Side-chain replacements in an antibody Fv against a TIGR02301 family protein

The target was a TIGR02301 family protein from Youhaiella tibetensis: MKAAWHHRIRTTVRLVTVLATVWCLPSGARAVDPLYQPQMERLAEIMGSLYFLEPLCKAGGADWRAQMEALIAADEPDEDRRQRLAGAFNSGYTSFARLYEVCTDSASEALTRLLAEAEKTARDIHSRYAE

The starting Fv, with its heavy and light chains each numbered sequentially, was: VH: EVKLLESGGGLVKPGGSLKLSCTASGITLNDYYMSWVRQIPEKRLEWVASIENSGTTYYPDSVAGRFTISRDNVRNILYLQMSSLRSEDTALYYCARGVPLKYWGQGTLVTVSS VL: DIVMTQAAFSNPVTLGTSASISCRSTKSILSNDPGLLMYWYLQKPGQSPQLLIYQNGNLASGVPNRFSSSGSGTDFTLRISRVEAEDVGVYYCAQITPTSATFGGGTKLEIK

Co-folded model of the target and the binder:
Amino acid sequence: MKAAWHHRIRTTVRLVTVLATVWCLPSGARAVDPLYQPQMERLAEIMGSLYFLEPLCKAGGADWRAQMEALIAADEPDEDRRQRLAGAFNSGYTSFARLYEVCTDSASEALTRLLAEAEKTARDIHSRYAE
Amino acid sequence: EVKLLESGGGLVKPGGSLKLSCTASGITLNDYYMSWVRQIPEKRLEWVASIENSGTTYYPDSVAGRFTISRDNVRNILYLQMSSLRSEDTALYYCARGVPLKYWGQGTLVTVSS
Amino acid sequence: DIVMTQAAFSNPVTLGTSASISCRSTKSILSNDPGLLMYWYLQKPGQSPQLLIYQNGNLASGVPNRFSSSGSGTDFTLRISRVEAEDVGVYYCAQITPTSATFGGGTKLEIK
Repeated sequence: MKAAWHHRIRTTVRLVTVLATVWCLPSGARAVDPLYQPQMERLAEIMGSLYFLEPLCKAGGADWRAQMEALIAADEPDEDRRQRLAGAFNSGYTSFARLYEVCTDSASEALTRLLAEAEKTARDIHSRYAE
Repeated sequence: EVKLLESGGGLVKPGGSLKLSCTASGITLNDYYMSWVRQIPEKRLEWVASIENSGTTYYPDSVAGRFTISRDNVRNILYLQMSSLRSEDTALYYCARGVPLKYWGQGTLVTVSS
Repeated sequence: DIVMTQAAFSNPVTLGTSASISCRSTKSILSNDPGLLMYWYLQKPGQSPQLLIYQNGNLASGVPNRFSSSGSGTDFTLRISRVEAEDVGVYYCAQITPTSATFGGGTKLEIK
């Protein structure tokens, strides 16, 4: 329990910390998307799915809505990008909420895979776009 | 088919207490997100409590500290304990399942009146 | 706090014509907060509320495709393309999360 709980917390903290360092240094005020926008939208979608799946499967973990809000605050997106990120989060949530009322084996498997993908996506963004 | 059945409504004086129950056939309530929502007839719906699968509870400010949602896993019953009742708490109280609230019971009427 | 505003009555409609029901929320919540999801409910006379539409216009199971939703930011619309007698009732918009729910005041659909 203690070790697994610490791994969950460290993963959550790492995701926010990694993305905060990338997003605290936005480049110039251009109208075009940052190069990382597609990966950021995927990460937002995963966080929305986790926001549904973790309570459903009685998993301890991060407050994924609070993590998403922190990510947006660190990224400081314009309104169009903000709406796409929030929309991706909400789409990720809704896609699972429509399908699952209880934590089936497939829901539990999705939770495990999405936690791993979230960590990978956050690290990929950090390693490719933070210097 | 899942059927949710509320009970325990009635007439109570201001400052009084009442405990509502919700039962369901064919499911274990502990596995589900469960909520209480109230409605004054032909008026708006107002959410008043939720309990998630893990047991964590949530309340709006209007009832926080006065209402408590809980479950009895042995008897498979969801409860709403209401205390310090006010006339504004008069409503039909629904038990609902899911996020979003997908399945609703028929409601039980609570009247708070001197 | 989130406020959801609906007109209490729609304009009465003739059976077979279309109807629109509007919902507006306070700007600061829908535009700026992930996880504040919009839903539509119908309460038919003498019945409990029933879910019609999930966020992004996804119909609940058993809801006919003549129901649709649109909108962005703070303004949302439910449309019924061919109103039938069984569509009579009160329509509620709602913002629902795992930790809270807020309903609009409801709009009563009336048939001429």

All structures and binding effects described here were predicted by computation, not measured.

The first design put glutamate in place of heavy Tyr33 (CDR-H1) and glutamine in place of heavy Tyr103 (CDR-H3). The starting Fv, which served as the template, could not be placed reliably on the target, so its residues had no assignable contacts. With both replacements, it was predicted to be a looser partner. Its placement stayed uncertain, leaving the loss unexplained.

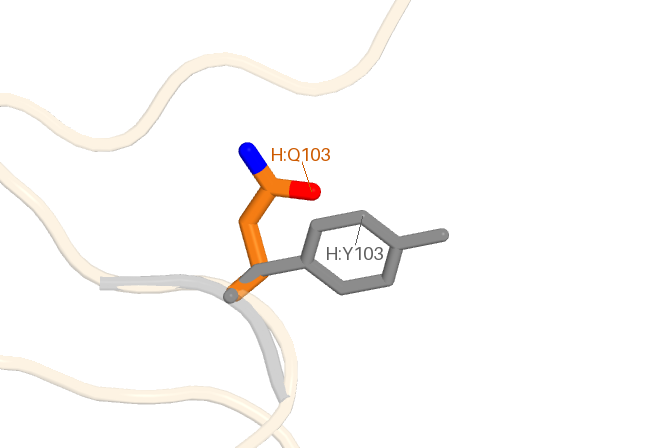
Glutamine (orange) in place of heavy Tyr103 (gray), with the old binder laid onto the new pose and no target residue (blue elsewhere) near enough to draw. Throughout, dashed lines are the polar contacts of just the one model drawn; the description keeps to bonds found in a majority of the models.

The next design had leucine in place of light Pro34 in CDR-L1. Relative to the template, predicted affinity was lowered, and no dependable binding mode emerged.

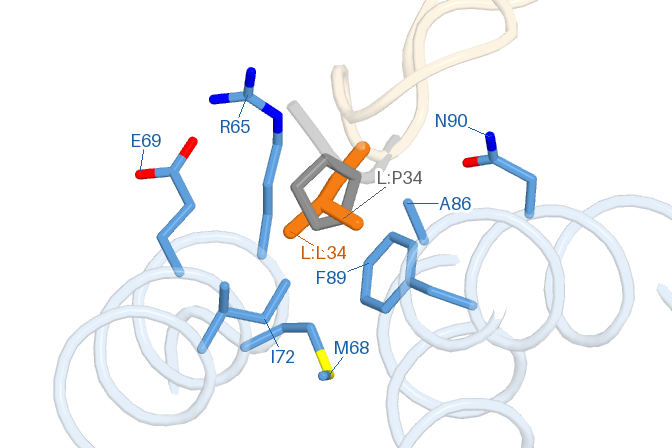
Leucine in place of light Pro34, with target residues including Arg65, Met68, Ala86 and Phe89.

Phenylalanine in place of light Pro34 was then combined with asparagine in place of light Leu37, in the same loop. This variant was expected to associate less readily than the template. Neither new residue had reliable contacts.

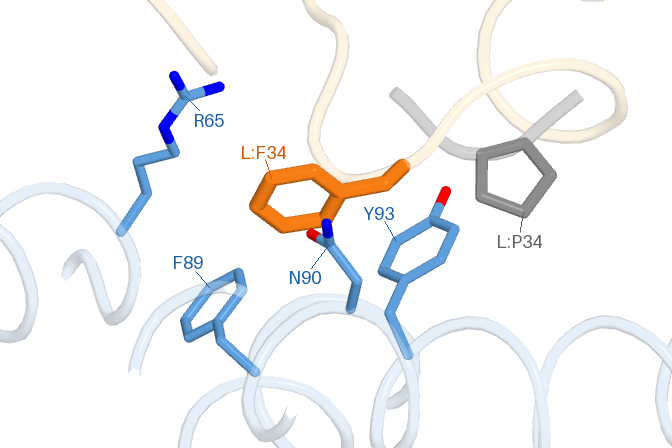
Phenylalanine in place of light Pro34, old binder superimposed, with target Arg65, Phe89, Asn90 and Tyr93.

Threonine in place of heavy Lys102 removed a positive charge from CDR-H3. Following this replacement, modelled binding was probably reduced, and the complex remained ill defined.

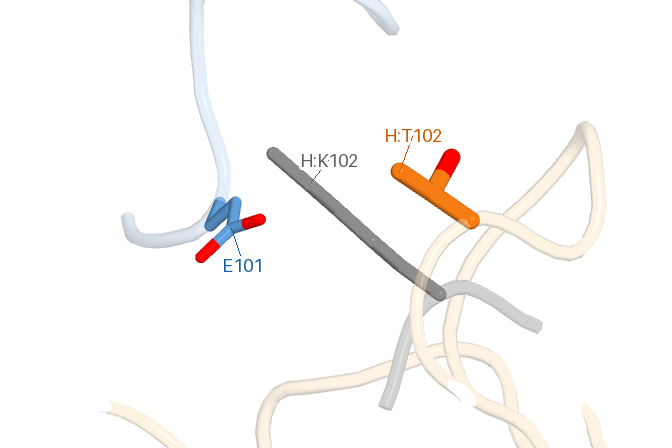
Threonine in place of heavy Lys102, with target Glu101.

With the smaller serine in place of heavy Lys102, the Fv was predicted to be a weaker partner. Lysine's charge or length may have been useful, but no trustworthy contacts confirmed this.

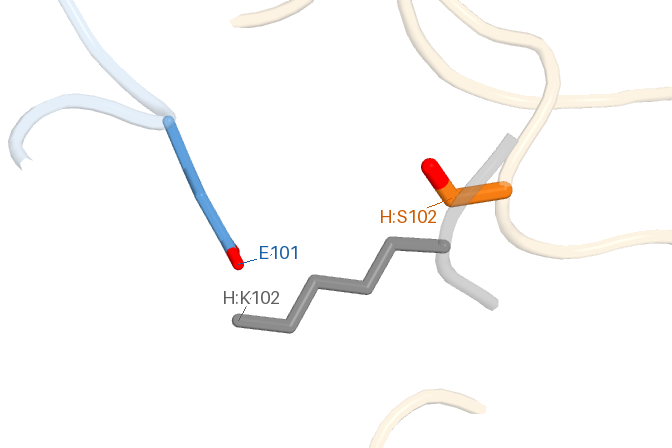
Serine in place of heavy Lys102, with target Glu101.

Phenylalanine in place of light Pro34 was also examined alone. Computed affinity fell below the template's, again without a settled orientation. This replacement was thus unfavorable even without the accompanying asparagine.

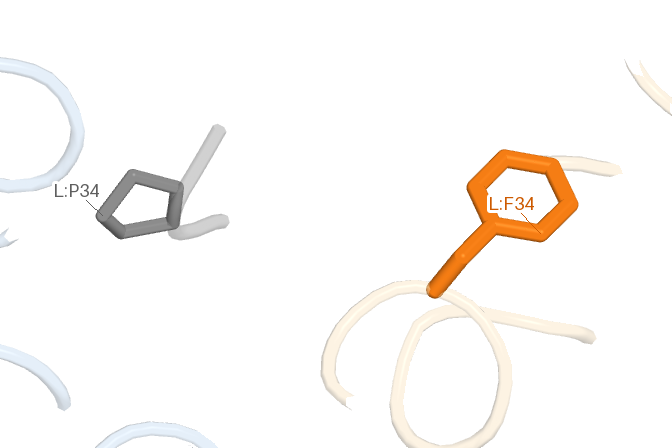
Phenylalanine in place of light Pro34, old binder superimposed, with no target residue near enough to draw.

Isoleucine in place of light Tyr39 exchanged an aromatic CDR-L1 side chain for a branched aliphatic one. The variant was expected to bind less readily than the template, and its structure was too uncertain to show why.

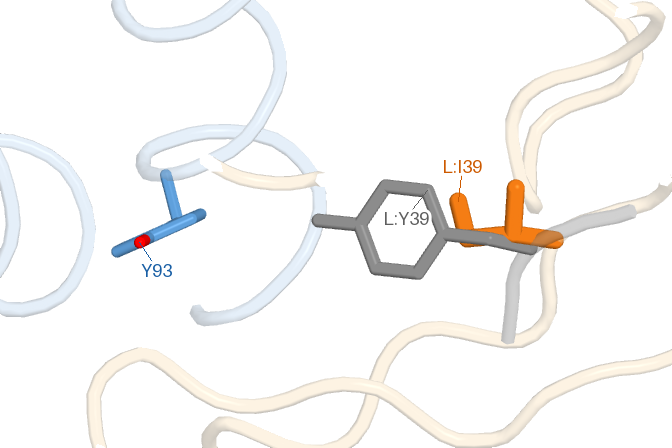
Isoleucine in place of light Tyr39, with target Tyr93.

Arginine in place of light Tyr54 brought a positive charge into the framework. Predicted binding was reduced, with no dependable contacts to account for it.

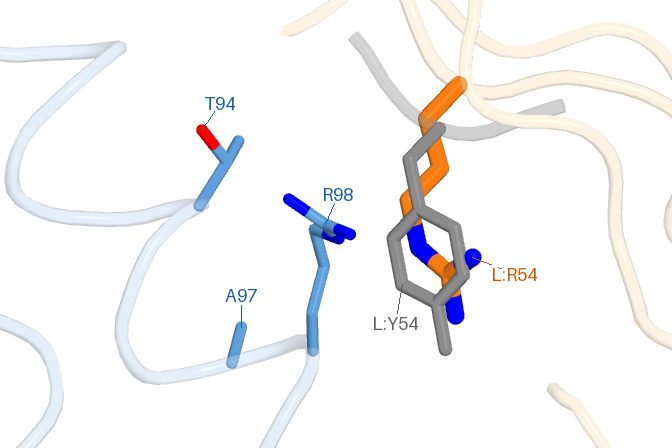
Arginine in place of light Tyr54, with target Thr94, Ala97 and Arg98.

When phenylalanine was put in place of light Leu37 in CDR-L1 of the still unchanged template, the Fv became a tighter predicted partner. The complex now had a defined arrangement, with the ring lying against target Asn90 and Tyr93. A broad aromatic face plausibly anchored the loop on this helix better than leucine could. This design became the template.

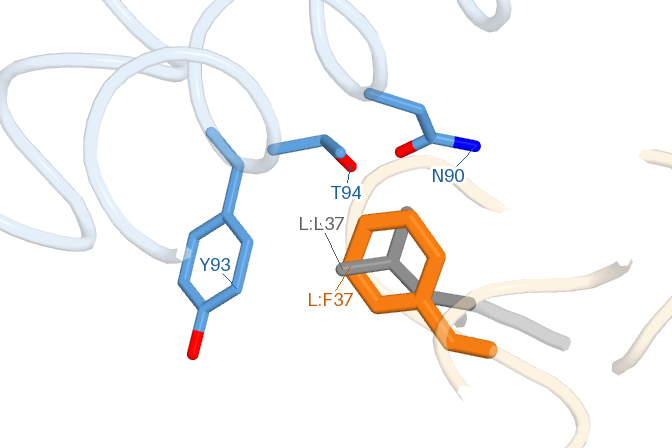
Phenylalanine in place of light Leu37, with target Asn90, Tyr93 and Thr94.

The next design paired asparagine in place of heavy Ser54 (CDR-H2) with histidine in place of heavy Pro100 (CDR-H3). The serine had rested against target Lys58, while the proline had no consistent partner. Computed affinity was raised. Heavy Asn54 reached target Pro55 as well as Lys58, and heavy His100 grazed target Ala97. Either addition could have supplied the gain, and both replacements were carried forward.

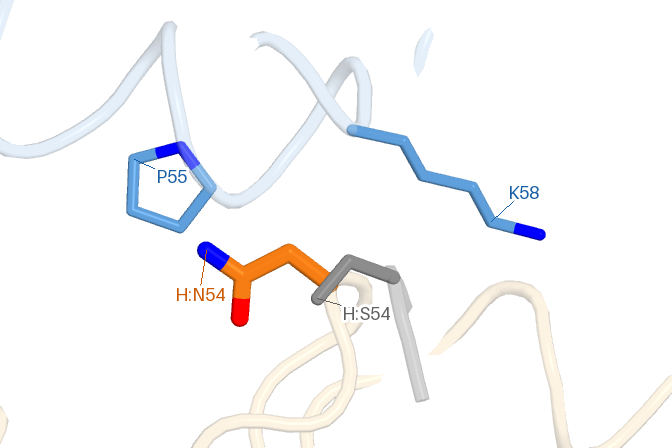
Asparagine in place of heavy Ser54, with target Pro55 and Lys58.

Proline was then put in place of heavy Asn53, a CDR-H2 residue that had contacted target Leu56. The variant was expected to associate more readily than the template. Proline met both Leu56 and Lys58 of the target, although the backbone of light Pro34 lost a hydrogen bond to target Arg65. The compact ring may have suited these side chains' nonpolar surfaces while stiffening the loop. The replacement was kept.

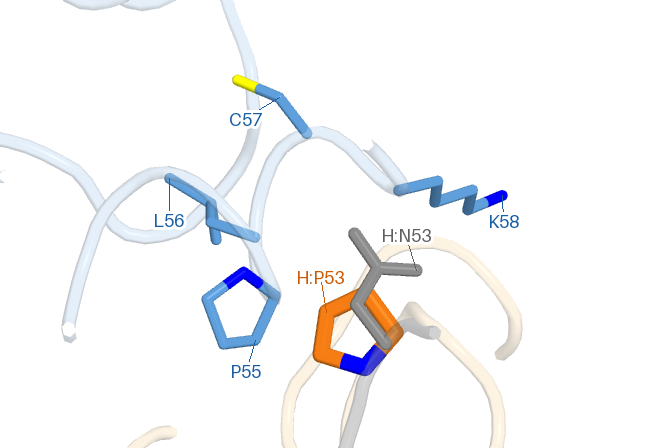
Proline in place of heavy Asn53, with target Pro55, Leu56, Cys57 and Lys58.

Methionine in place of heavy Pro53 removed that ring from beside target Leu56 and Lys58. Following this replacement, predicted binding was greatly reduced, and the Fv could no longer be placed reliably. Because methionine is nonpolar but flexible, proline's advantage over it and asparagine probably lay in shape or rigidity.

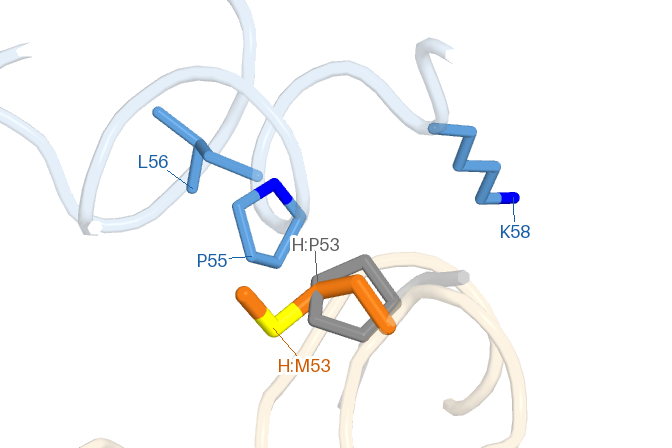
Methionine in place of heavy Pro53, with target Pro55, Leu56 and Lys58.

With leucine in place of heavy Glu52, which had lain against target Pro55, the Fv was predicted to be an essentially unchanged partner. Leucine only brushed that proline, and heavy Val99 lost contact with target Phe52. The negative charge at this CDR-H2 position seemed dispensable, but leucine offered no advantage, and the template kept glutamate.

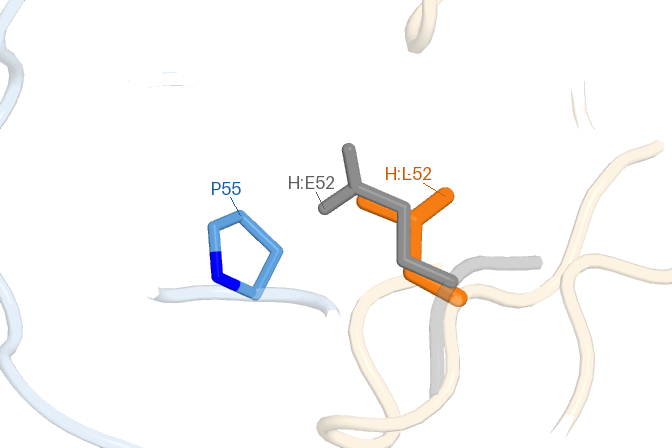
Leucine in place of heavy Glu52, with target Pro55.

Leucine in place of light Pro34 was tried again, now in a template where the proline touched target Arg65 and Phe89. Predicted affinity was raised. Leucine kept those contacts, added target Met68 and Ala86, and restored the backbone hydrogen bond to Arg65, apparently filling a largely nonpolar patch more fully. Its poor result in the starting Fv suggested that the benefit depended on the intervening replacements having positioned the loop. This design became the template.

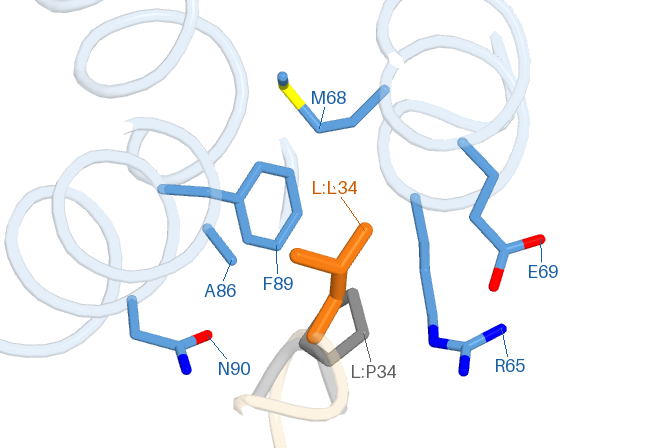
Leucine in place of light Pro34, with target Arg65, Met68, Glu69, Ala86, Phe89 and Asn90.

Phenylalanine was put in place of heavy Val99, which had sat against target Phe52. This CDR-H3 variant was expected to associate far less readily than the template. The ring still met Phe52, but neighboring heavy His100 lost its contact with target Ala97. The extra bulk may have displaced the loop, and valine was retained.

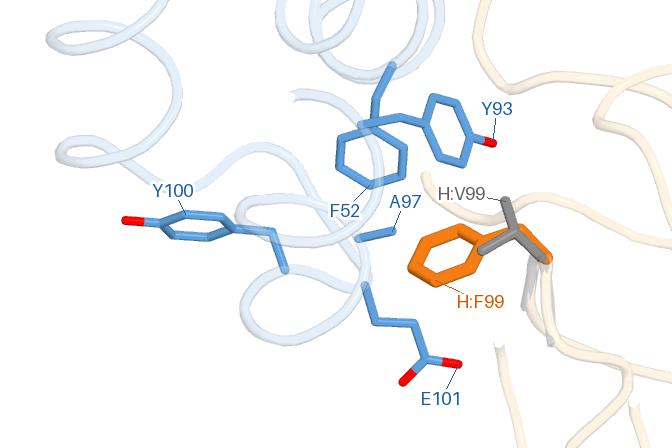
Phenylalanine in place of heavy Val99, with target Phe52, Tyr93, Ala97, Tyr100 and Glu101.

Aspartate in place of light Ser31 came together with glutamate in place of light Asn32, both in CDR-L1. The serine's backbone had hydrogen-bonded to target Arg82, and the asparagine to the backbone of target Gln83. Following these replacements, modelled binding was greatly reduced. Both bonds disappeared, the aspartate only skimmed target Ala86 and Gly87, and the glutamate lay near target Glu79. Lost bonds and like-charge repulsion probably outweighed a new backbone hydrogen bond between heavy Asn54 and target Pro55 and a new contact between light Phe37 and target Thr94. The two replacements' effects could not be separated, and neither was kept.

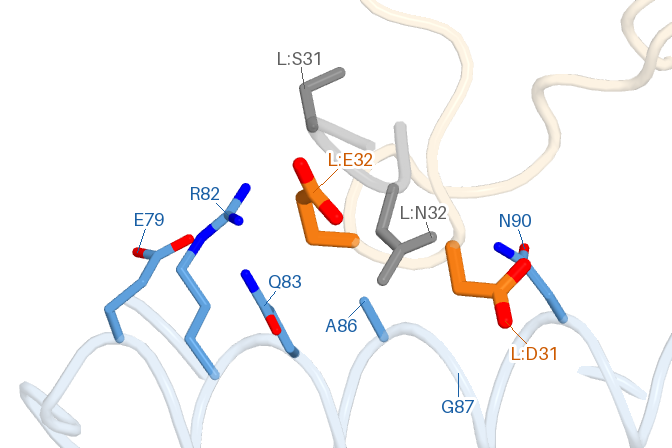
Aspartate and glutamate in place of light Ser31 and Asn32, old binder superimposed, with target Glu79, Arg82, Gln83, Ala86, Gly87 and Asn90.

The best design overall carried heavy Pro53, Asn54 and His100 with light Leu34 and Phe37, and was predicted to bind far better than the starting Fv, through a well-defined interface. Its sequence was: VH: EVKLLESGGGLVKPGGSLKLSCTASGITLNDYYMSWVRQIPEKRLEWVASIEPNGTTYYPDSVAGRFTISRDNVRNILYLQMSSLRSEDTALYYCARGVHLKYWGQGTLVTVSS VL: DIVMTQAAFSNPVTLGTSASISCRSTKSILSNDLGLFMYWYLQKPGQSPQLLIYQNGNLASGVPNRFSSSGSGTDFTLRISRVEAEDVGVYYCAQITPTSATFGGGTKLEIK

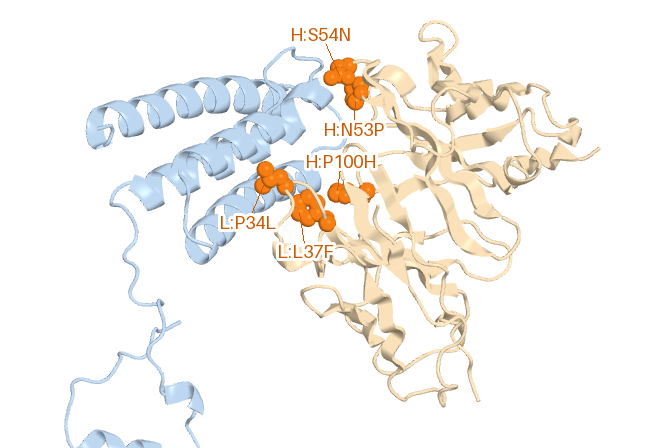
The final complex, with the target pale blue, the binder pale orange and the replaced side chains as orange spheres.

Taken together, the predictions favored a CDR-L1 that laid nonpolar side chains on the target's helices: an aromatic ring at light position 37 against Asn90 and Tyr93 and, once the interface was established, leucine at light position 34 against Arg65, Met68, Ala86 and Phe89. Light residues 30 to 35 added hydrogen bonds, mostly through their backbone, to target Arg65, Arg82, Gln83 and Asn90. In the heavy chain, the predictions favored rigid proline at 53, compact valine at 99, and Asn54 with His100, tested only as a pair.

Unchanged residues completed the modelled interface. Heavy Asp31 and Arg97 formed salt bridges with target Lys58 and Glu101, respectively, and heavy Tyr32 lay against target Glu101 and Val102. Light Tyr54, Gln55 and Pro98 together covered target Arg98, Thr94, Tyr51 and Tyr93. The changes most strongly disfavored by the predictions were flexible methionine at heavy 53, a bulky ring at heavy 99, and paired acidic residues at light 31 and 32, near target Glu79.